# Editing a minibinder against an OmpR/PhoB-type domain

The starting design was a helical minibinder of 65 residues that laid its third and fourth helices against the target, an OmpR/PhoB-type domain-containing protein from Chloroflexota. All structures and binding outcomes here were computed, not measured.

Target sequence: MSHPDVNGETITTNEFSLNLARASLEKGGEEIHLTPKECRLLALLIQNAGTVVSRRTFMKKVWNTDYIGDTRTLDVHICWLRQKVEDDPSIPSRIVTKRGQGYQLRLAD

Starting binder sequence: IEELLADVDWERVKRMSEDEFLRLGMRFMRRIMRELGRVLSDEEIDELAEEVLKRLIAVFEEGHQ

Computed backbone of the complex, before any changes:
Amino acid sequence: MSHPDVNGETITTNEFSLNLARASLEKGGEEIHLTPKECRLLALLIQNAGTVVSRRTFMKKVWNTDYIGDTRTLDVHICWLRQKVEDDPSIPSRIVTKRGQGYQLRLAD
Amino acid sequence: IEELLADVDWERVKRMSEDEFLRLGMRFMRRIMRELGRVLSDEEIDELAEEVLKRLIAVFEEGHQ
Repeated sequence: MSHPDVNGETITTNEFSLNLARASLEKGGEEIHLTPKECRLLALLIQNAGTVVSRRTFMKKVWNTDYIGDTRTLDVHICWLRQKVEDDPSIPSRIVTKRGQGYQLRLAD
Repeated sequence: IEELLADVDWERVKRMSEDEFLRLGMRFMRRIMRELGRVLSDEEIDELAEEVLKRLIAVFEEGHQ
């Protein structure tokens, strides 16, 4: 099925497709609903796929703050996003933690 | 909102590990979606999740200074 209602805001990888306008993720033939924040988080990761996105960048782009004294909300939201994106959230292979730096989306093995 | 936090053992939050805290956060995210996801807008869900997490984080950080 094509994406007829996309306003130029669909981002596709070889494993899933993110529709920003609908805030939905298509994975394995299933449509998974995302909240605006989840959608912004995943979009930021996809737009920088293969590159580590810093914790500061996440807080600025998604939470609209330069405050980085406590970024635990980022960690919880990443864990939550993994539940929706990963085949096995306990062994994440797509959204990878880069200790001391941030998070990275790895495309297709 | 206040009902979601009513059963929280705040003293345990101050002492729990980082892994336990992440699991607690995940349980609240899941609970919000299960109990309120059909009645709240997506924006309201995000706002509620942030408020819940902000309160949990504040107490967690107090216990781990």

The binder's third helix covered target Val76, Cys79 and Trp80 with mostly nonpolar side chains. Its fourth ran from target His33 to Arg72, offering acidic groups to target Thr35, Lys37 and Trp63 along the way.

## Trial 1

The binder received methionine in place of Ile45, which lay against target Thr35, and alanine in place of Leu53, which met target Val76. Of baseline and variant, the better predicted binder was the baseline, by far. No reliable pose emerged; alanine may have left a cavity.

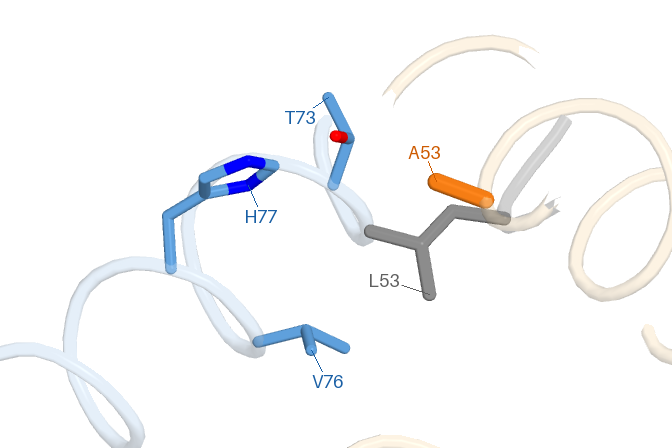
Alanine (orange) in place of Leu53 (gray), overlaid on the earlier pose, with target Thr73, Val76 and His77 (blue). Each close-up shows one of several predicted models, with close polar atoms joined by dashes; only those that persist from model to model count as bonds in the text.

## Trial 2

Phenylalanine went in place of Leu22, which touched target Asp75, Val76 and Cys79, and proline in place of Asp46, which hydrogen-bonded to target Thr35 and the Lys37 backbone. The pair was a heavy loser for predicted binding. The binder's placement was uncertain, but proline probably removed those bonds and strained the helix.

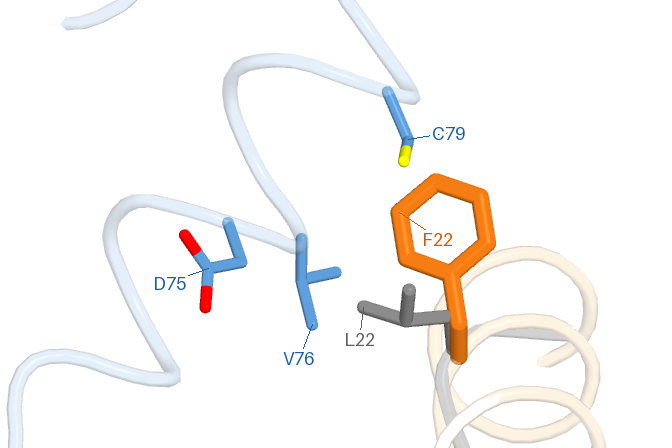
Phenylalanine in place of Leu22, overlaid on the earlier pose, with target Asp75, Val76 and Cys79.

## Trial 3

The edits were tyrosine in place of Phe21, lysine in place of Gly25 and glutamine in place of Glu61. Phe21 and Gly25 had grazed target Val76, and Glu61 had formed a salt bridge with target Arg72. The result was a large loss for predicted binding. No dependable complex was found; lysine may have needed more room than glycine left.

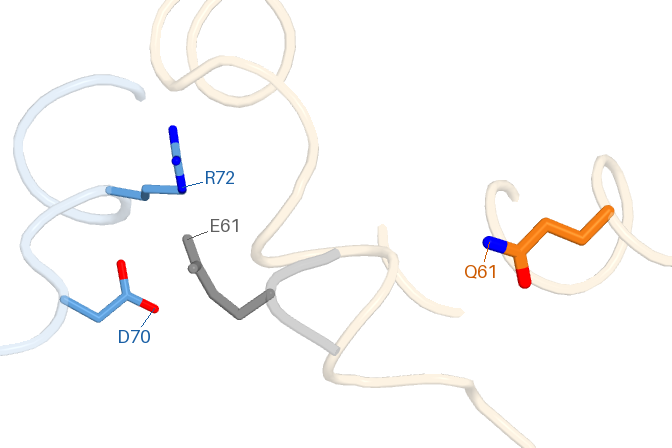
Glutamine in place of Glu61, overlaid on the earlier pose, with target Asp70 and Arg72.

## Trial 4

Phenylalanine went in place of Met26, which rested on target Cys79, Trp80 and Gln83, and asparagine in place of Glu61, the partner of target Arg72. The prediction was a probably worse binder. Its geometry was too uncertain to implicate either edit.

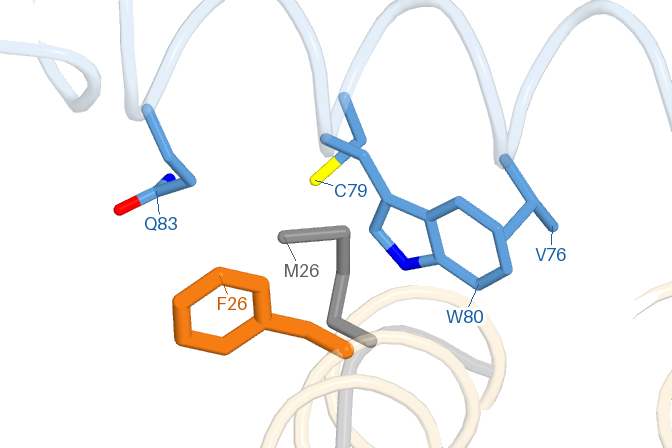
Phenylalanine in place of Met26, with target Cys79, Trp80 and Gln83.

## Trial 5

This trial put arginine in place of Leu22, beside target Val76 and Cys79, and threonine in place of Asp42, which hydrogen-bonded to target His33. Predicted binding dropped sharply. New contacts could not be assigned, though a charge would plausibly suit the nonpolar patch poorly.

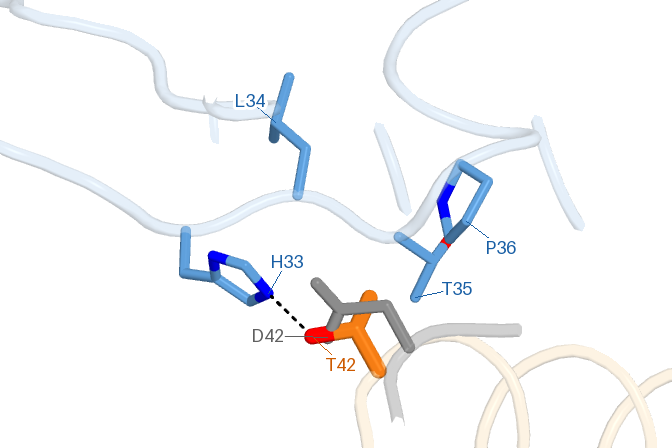
Threonine in place of Asp42, with target His33, Thr35 and Pro36.

## Trial 6

Lysine went in place of Arg30, which leaned on target Trp80, and tyrosine in place of Phe60, which lay against target Arg72. With both included, the binder was expected to underperform the baseline. The edits were conservative, and no trustworthy pose explained their cost.

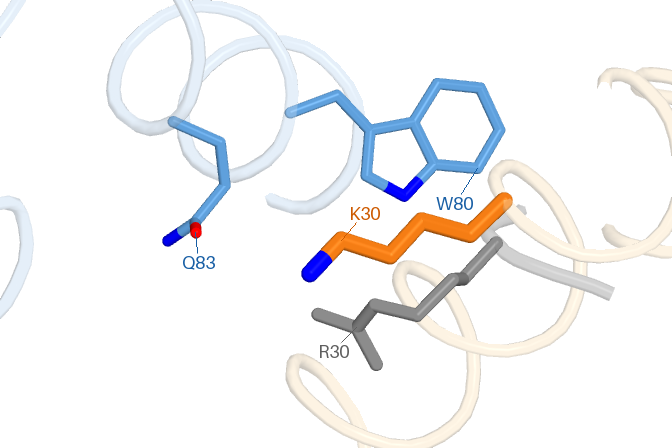
Lysine in place of Arg30, with target Trp80 and Gln83.

## Trial 7

The variant had tyrosine in place of Gly25, arginine in place of Met26 and methionine in place of Leu53. Gly25 and Leu53 had faced target Val76, and Met26 the patch around target Trp80. The better predicted binder of the two was the baseline, by a wide margin. The pose was unresolved; crowding was one possible cause.

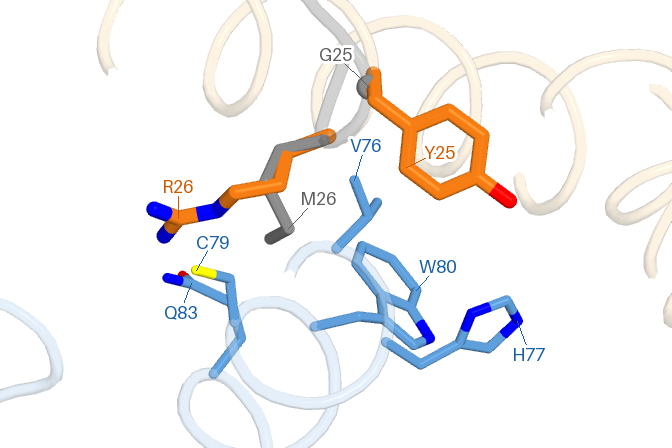
Arginine in place of Met26 and tyrosine in place of Gly25, overlaid on the earlier pose, with target Val76, Cys79 and Trp80.

## Trial 8

The sole edit was aspartate in place of Glu50, which formed a salt bridge with target Lys37 and hydrogen bonds with target Trp63, Thr73 and His77. It was a winner for predicted binding and entered the baseline. Asp50 kept the Lys37 bridge and Trp63 bond but gave up the others. The shorter side chain may have held its charge in position at less cost in flexibility.

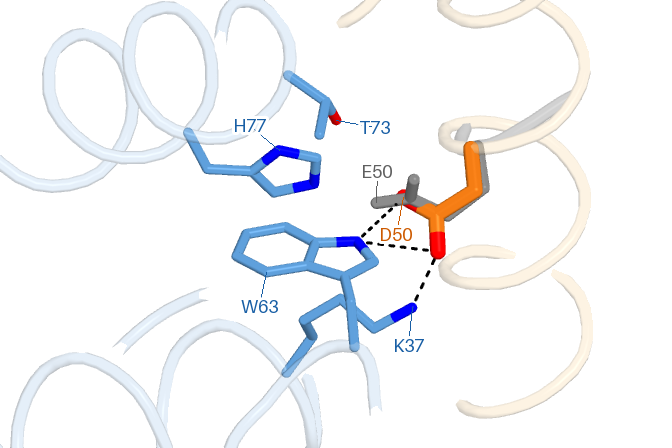
Aspartate in place of Glu50, with target Lys37, Trp63, Thr73 and His77.

## Trial 9

Next came proline in place of Arg30, lysine in place of Leu53 and leucine in place of Ile57. Between them, the old residues had covered target Trp80, Val76, Thr73 and Arg72. The set was a large loss for predicted binding. No convincing arrangement appeared; a distorted helix or a buried charge could have been responsible.

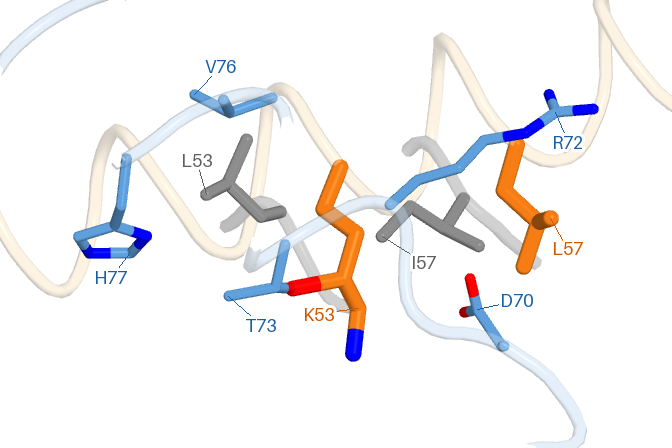
Lysine in place of Leu53 and leucine in place of Ile57, with target Arg72, Thr73 and Val76.

## Trial 10

Tyrosine went in place of Met29, threonine in place of Asp42 and leucine in place of Ile45. These had respectively touched target Trp80, hydrogen-bonded to target His33 and brushed target Thr35. The variant was modelled as probably a worse binder. Tyr29 reached target Thr35 and Trp80, but the binder shifted, Thr42 lacked the hydrogen bond, and Met26 left target Cys79 and Gln83. The losses apparently outweighed the new contacts.

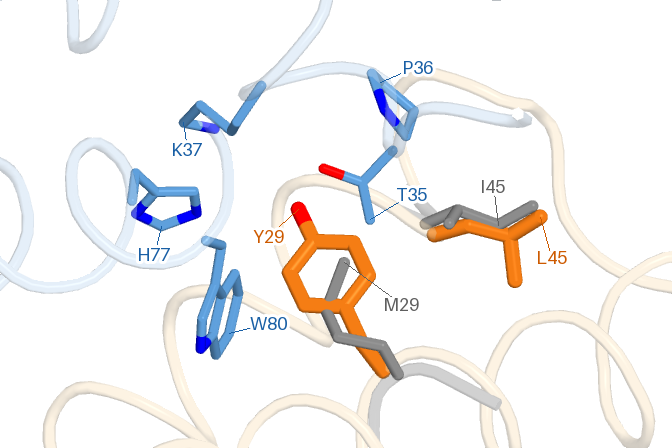
Tyrosine in place of Met29 and leucine in place of Ile45, with the old binder overlaid on the new pose near target Thr35 and Trp80.

## Trial 11

The edits were tyrosine in place of Asp46, glutamate in place of Asp50 and valine in place of Leu53. The aspartates had engaged target Thr35, Lys37 and Trp63, and the leucine target Thr73 and Val76. Predicted binding fell steeply. Without a settled pose, disruption of the polar network remained a conjecture.

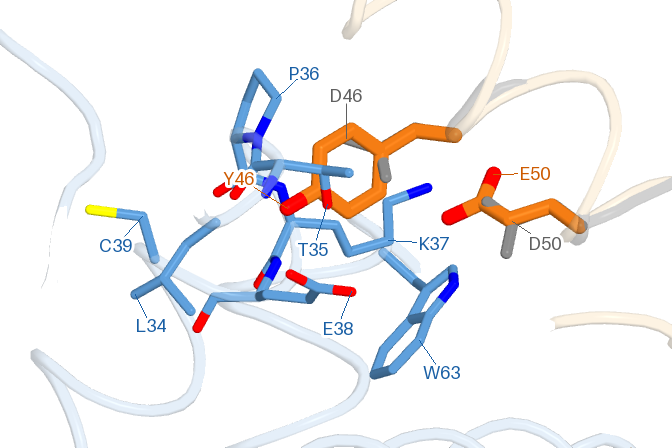
Tyrosine in place of Asp46 and glutamate in place of Asp50, overlaid on the earlier pose, with target Thr35, Lys37 and Trp63.

## Trial 12

Tyrosine went in place of Asp50, the partner of target Lys37, with arginine in place of Leu53 and glutamate in place of Ile57, both beside target Thr73. So edited, the binder was expected to fall far below the baseline. It could not be placed reliably; losing a salt bridge while charging two nonpolar positions likely hurt.

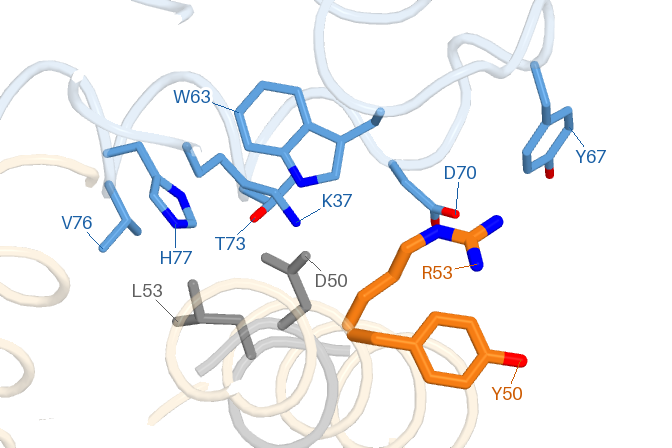
Arginine in place of Leu53 and tyrosine in place of Asp50, overlaid on the earlier pose, with target Lys37, Trp63, Thr73 and Val76.

## Trial 13

This trial combined asparagine in place of Arg30, glutamate in place of Asp50 and arginine in place of Glu61. The old partners included target Trp80, Lys37 and Arg72, respectively. Of the two designs, the baseline was much the better predicted binder. Arg61 paired with target Asp70, but Asn30 left the target, Glu50 lacked the Lys37 bridge, and binder Glu18 and Asp46 lost polar contacts. Together these losses probably dominated.

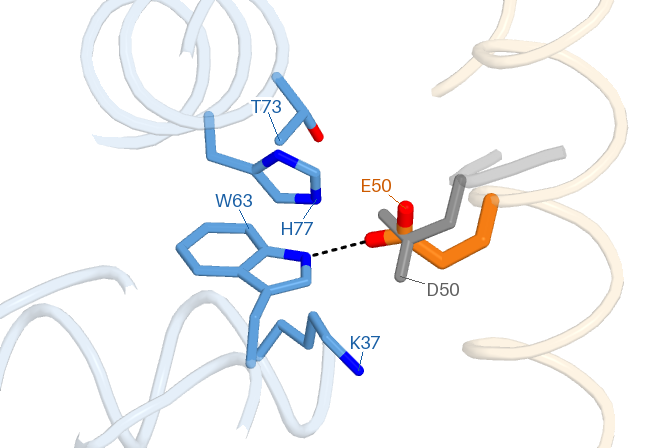
Glutamate in place of Asp50, with target Lys37 and Trp63.

## Trial 14

Threonine went in place of Ala49, which had no lasting target contact, and arginine in place of Glu61, which bridged to target Arg72. The pair was a winner for predicted binding and was carried forward. Arg61 formed a salt bridge with target Asp70, while Thr49 grazed target His77 and Met29 settled against it. The new bridge plausibly helped, although neither edit was tested alone.

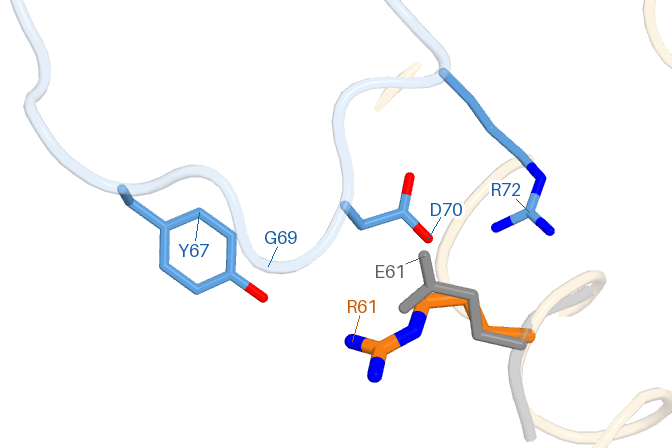
Arginine in place of Glu61, with target Asp70 and Arg72.

## Trial 15

Isoleucine went in place of Arg30, beside target Trp80, and tryptophan in place of Arg61, paired with target Asp70. This was a large loss for predicted binding. The complex was poorly defined, but tryptophan could not supply the salt bridge, which may have contributed.

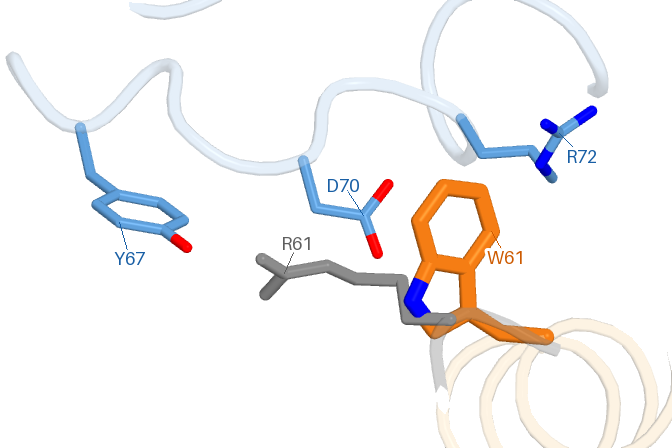
Tryptophan in place of Arg61, with target Tyr67, Asp70 and Arg72.

## Trial 16

Alanine went in place of Val59, which made no consistent contact with the target. The edit was probably neutral for predicted binding and was not retained. Ala59 also stayed out of the interface, the likely reason it mattered little.

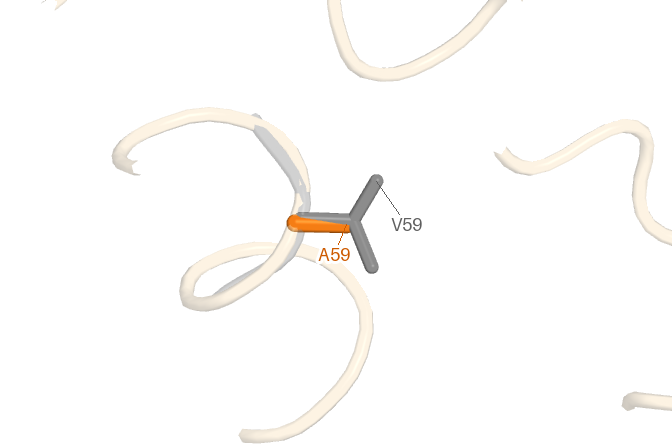
Alanine in place of Val59, with no target residue near enough to draw.

## Trial 17

Leucine went in place of Met29, which rested on target His77 and Trp80. Predicted binding dropped greatly. Leu29 only skimmed Trp80, and despite some gains elsewhere, binder Phe21 and Leu22 lost contacts. Branched leucine apparently could not reproduce the fit of the longer, flexible methionine.

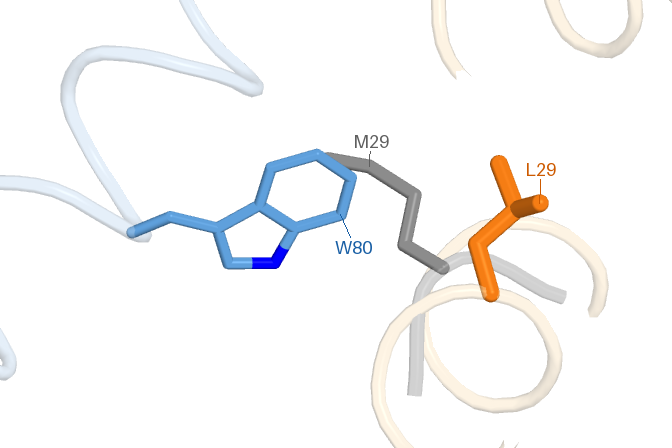
Leucine in place of Met29, with the old binder overlaid on the new pose near target Trp80.

## Trial 18

The edits were tryptophan in place of Glu3, histidine in place of Met33 and methionine in place of Glu51. Only Met33 had touched the target, lightly, at Trp80. With all three, the binder was expected to outbind the baseline, and they were kept. Binder His33 pressed against target Trp80, Met29 moved from target His77 to Val76, and Asp42 gained target Thr35. Fuller coverage of Trp80 may have helped, but indirect effects of Trp3 and Met51, both outside the interface, could not be excluded.

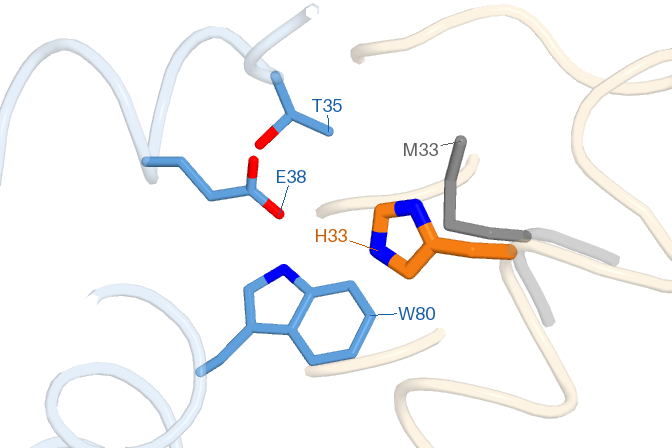
Histidine in place of Met33, with target Thr35, Glu38 and Trp80.

## The final design and what the target wants

The best design came from trial 18 and was predicted to bind far better than the start. It carried Trp3, His33, Thr49, Asp50, Met51 and Arg61.

Final binder sequence: IEWLLADVDWERVKRMSEDEFLRLGMRFMRRIHRELGRVLSDEEIDELTDMVLKRLIAVFREGHQ

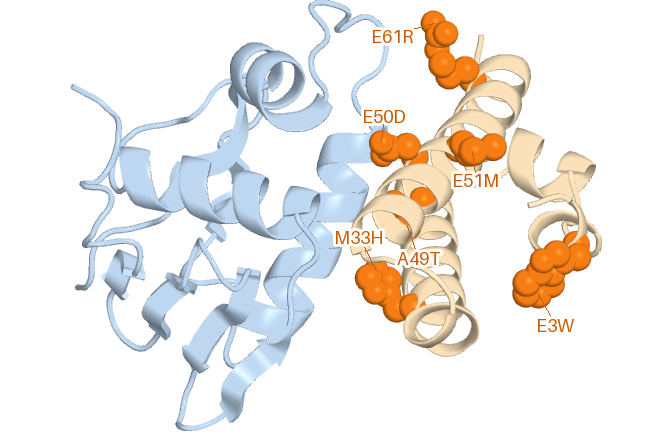
The final complex, with the target pale blue, the binder pale orange and side chains that differ from the start as orange spheres.

The predictions favored a nonpolar center, with binder Leu22, Met26, Met29 and Leu53 covering target Val76, Cys79 and Trp80, and binder Arg30 and His33 also lying against that tryptophan. On one side they favored short acidic residues: Asp42 for target His33, Asp46 for target Thr35, and Asp50 for target Lys37 and Trp63. On the other, binder Glu18, Phe21, Ile57 and Phe60 surrounded target Arg72, while Arg61 paired with target Asp70.

Single edits supported two predicted preferences directly: aspartate over glutamate at binder position 50, and methionine over leucine at 29. Combined edits suggested, less certainly, avoiding proline in the contact helices, charges in the nonpolar center, bulk at Gly25, and replacement of Arg30 or Leu53.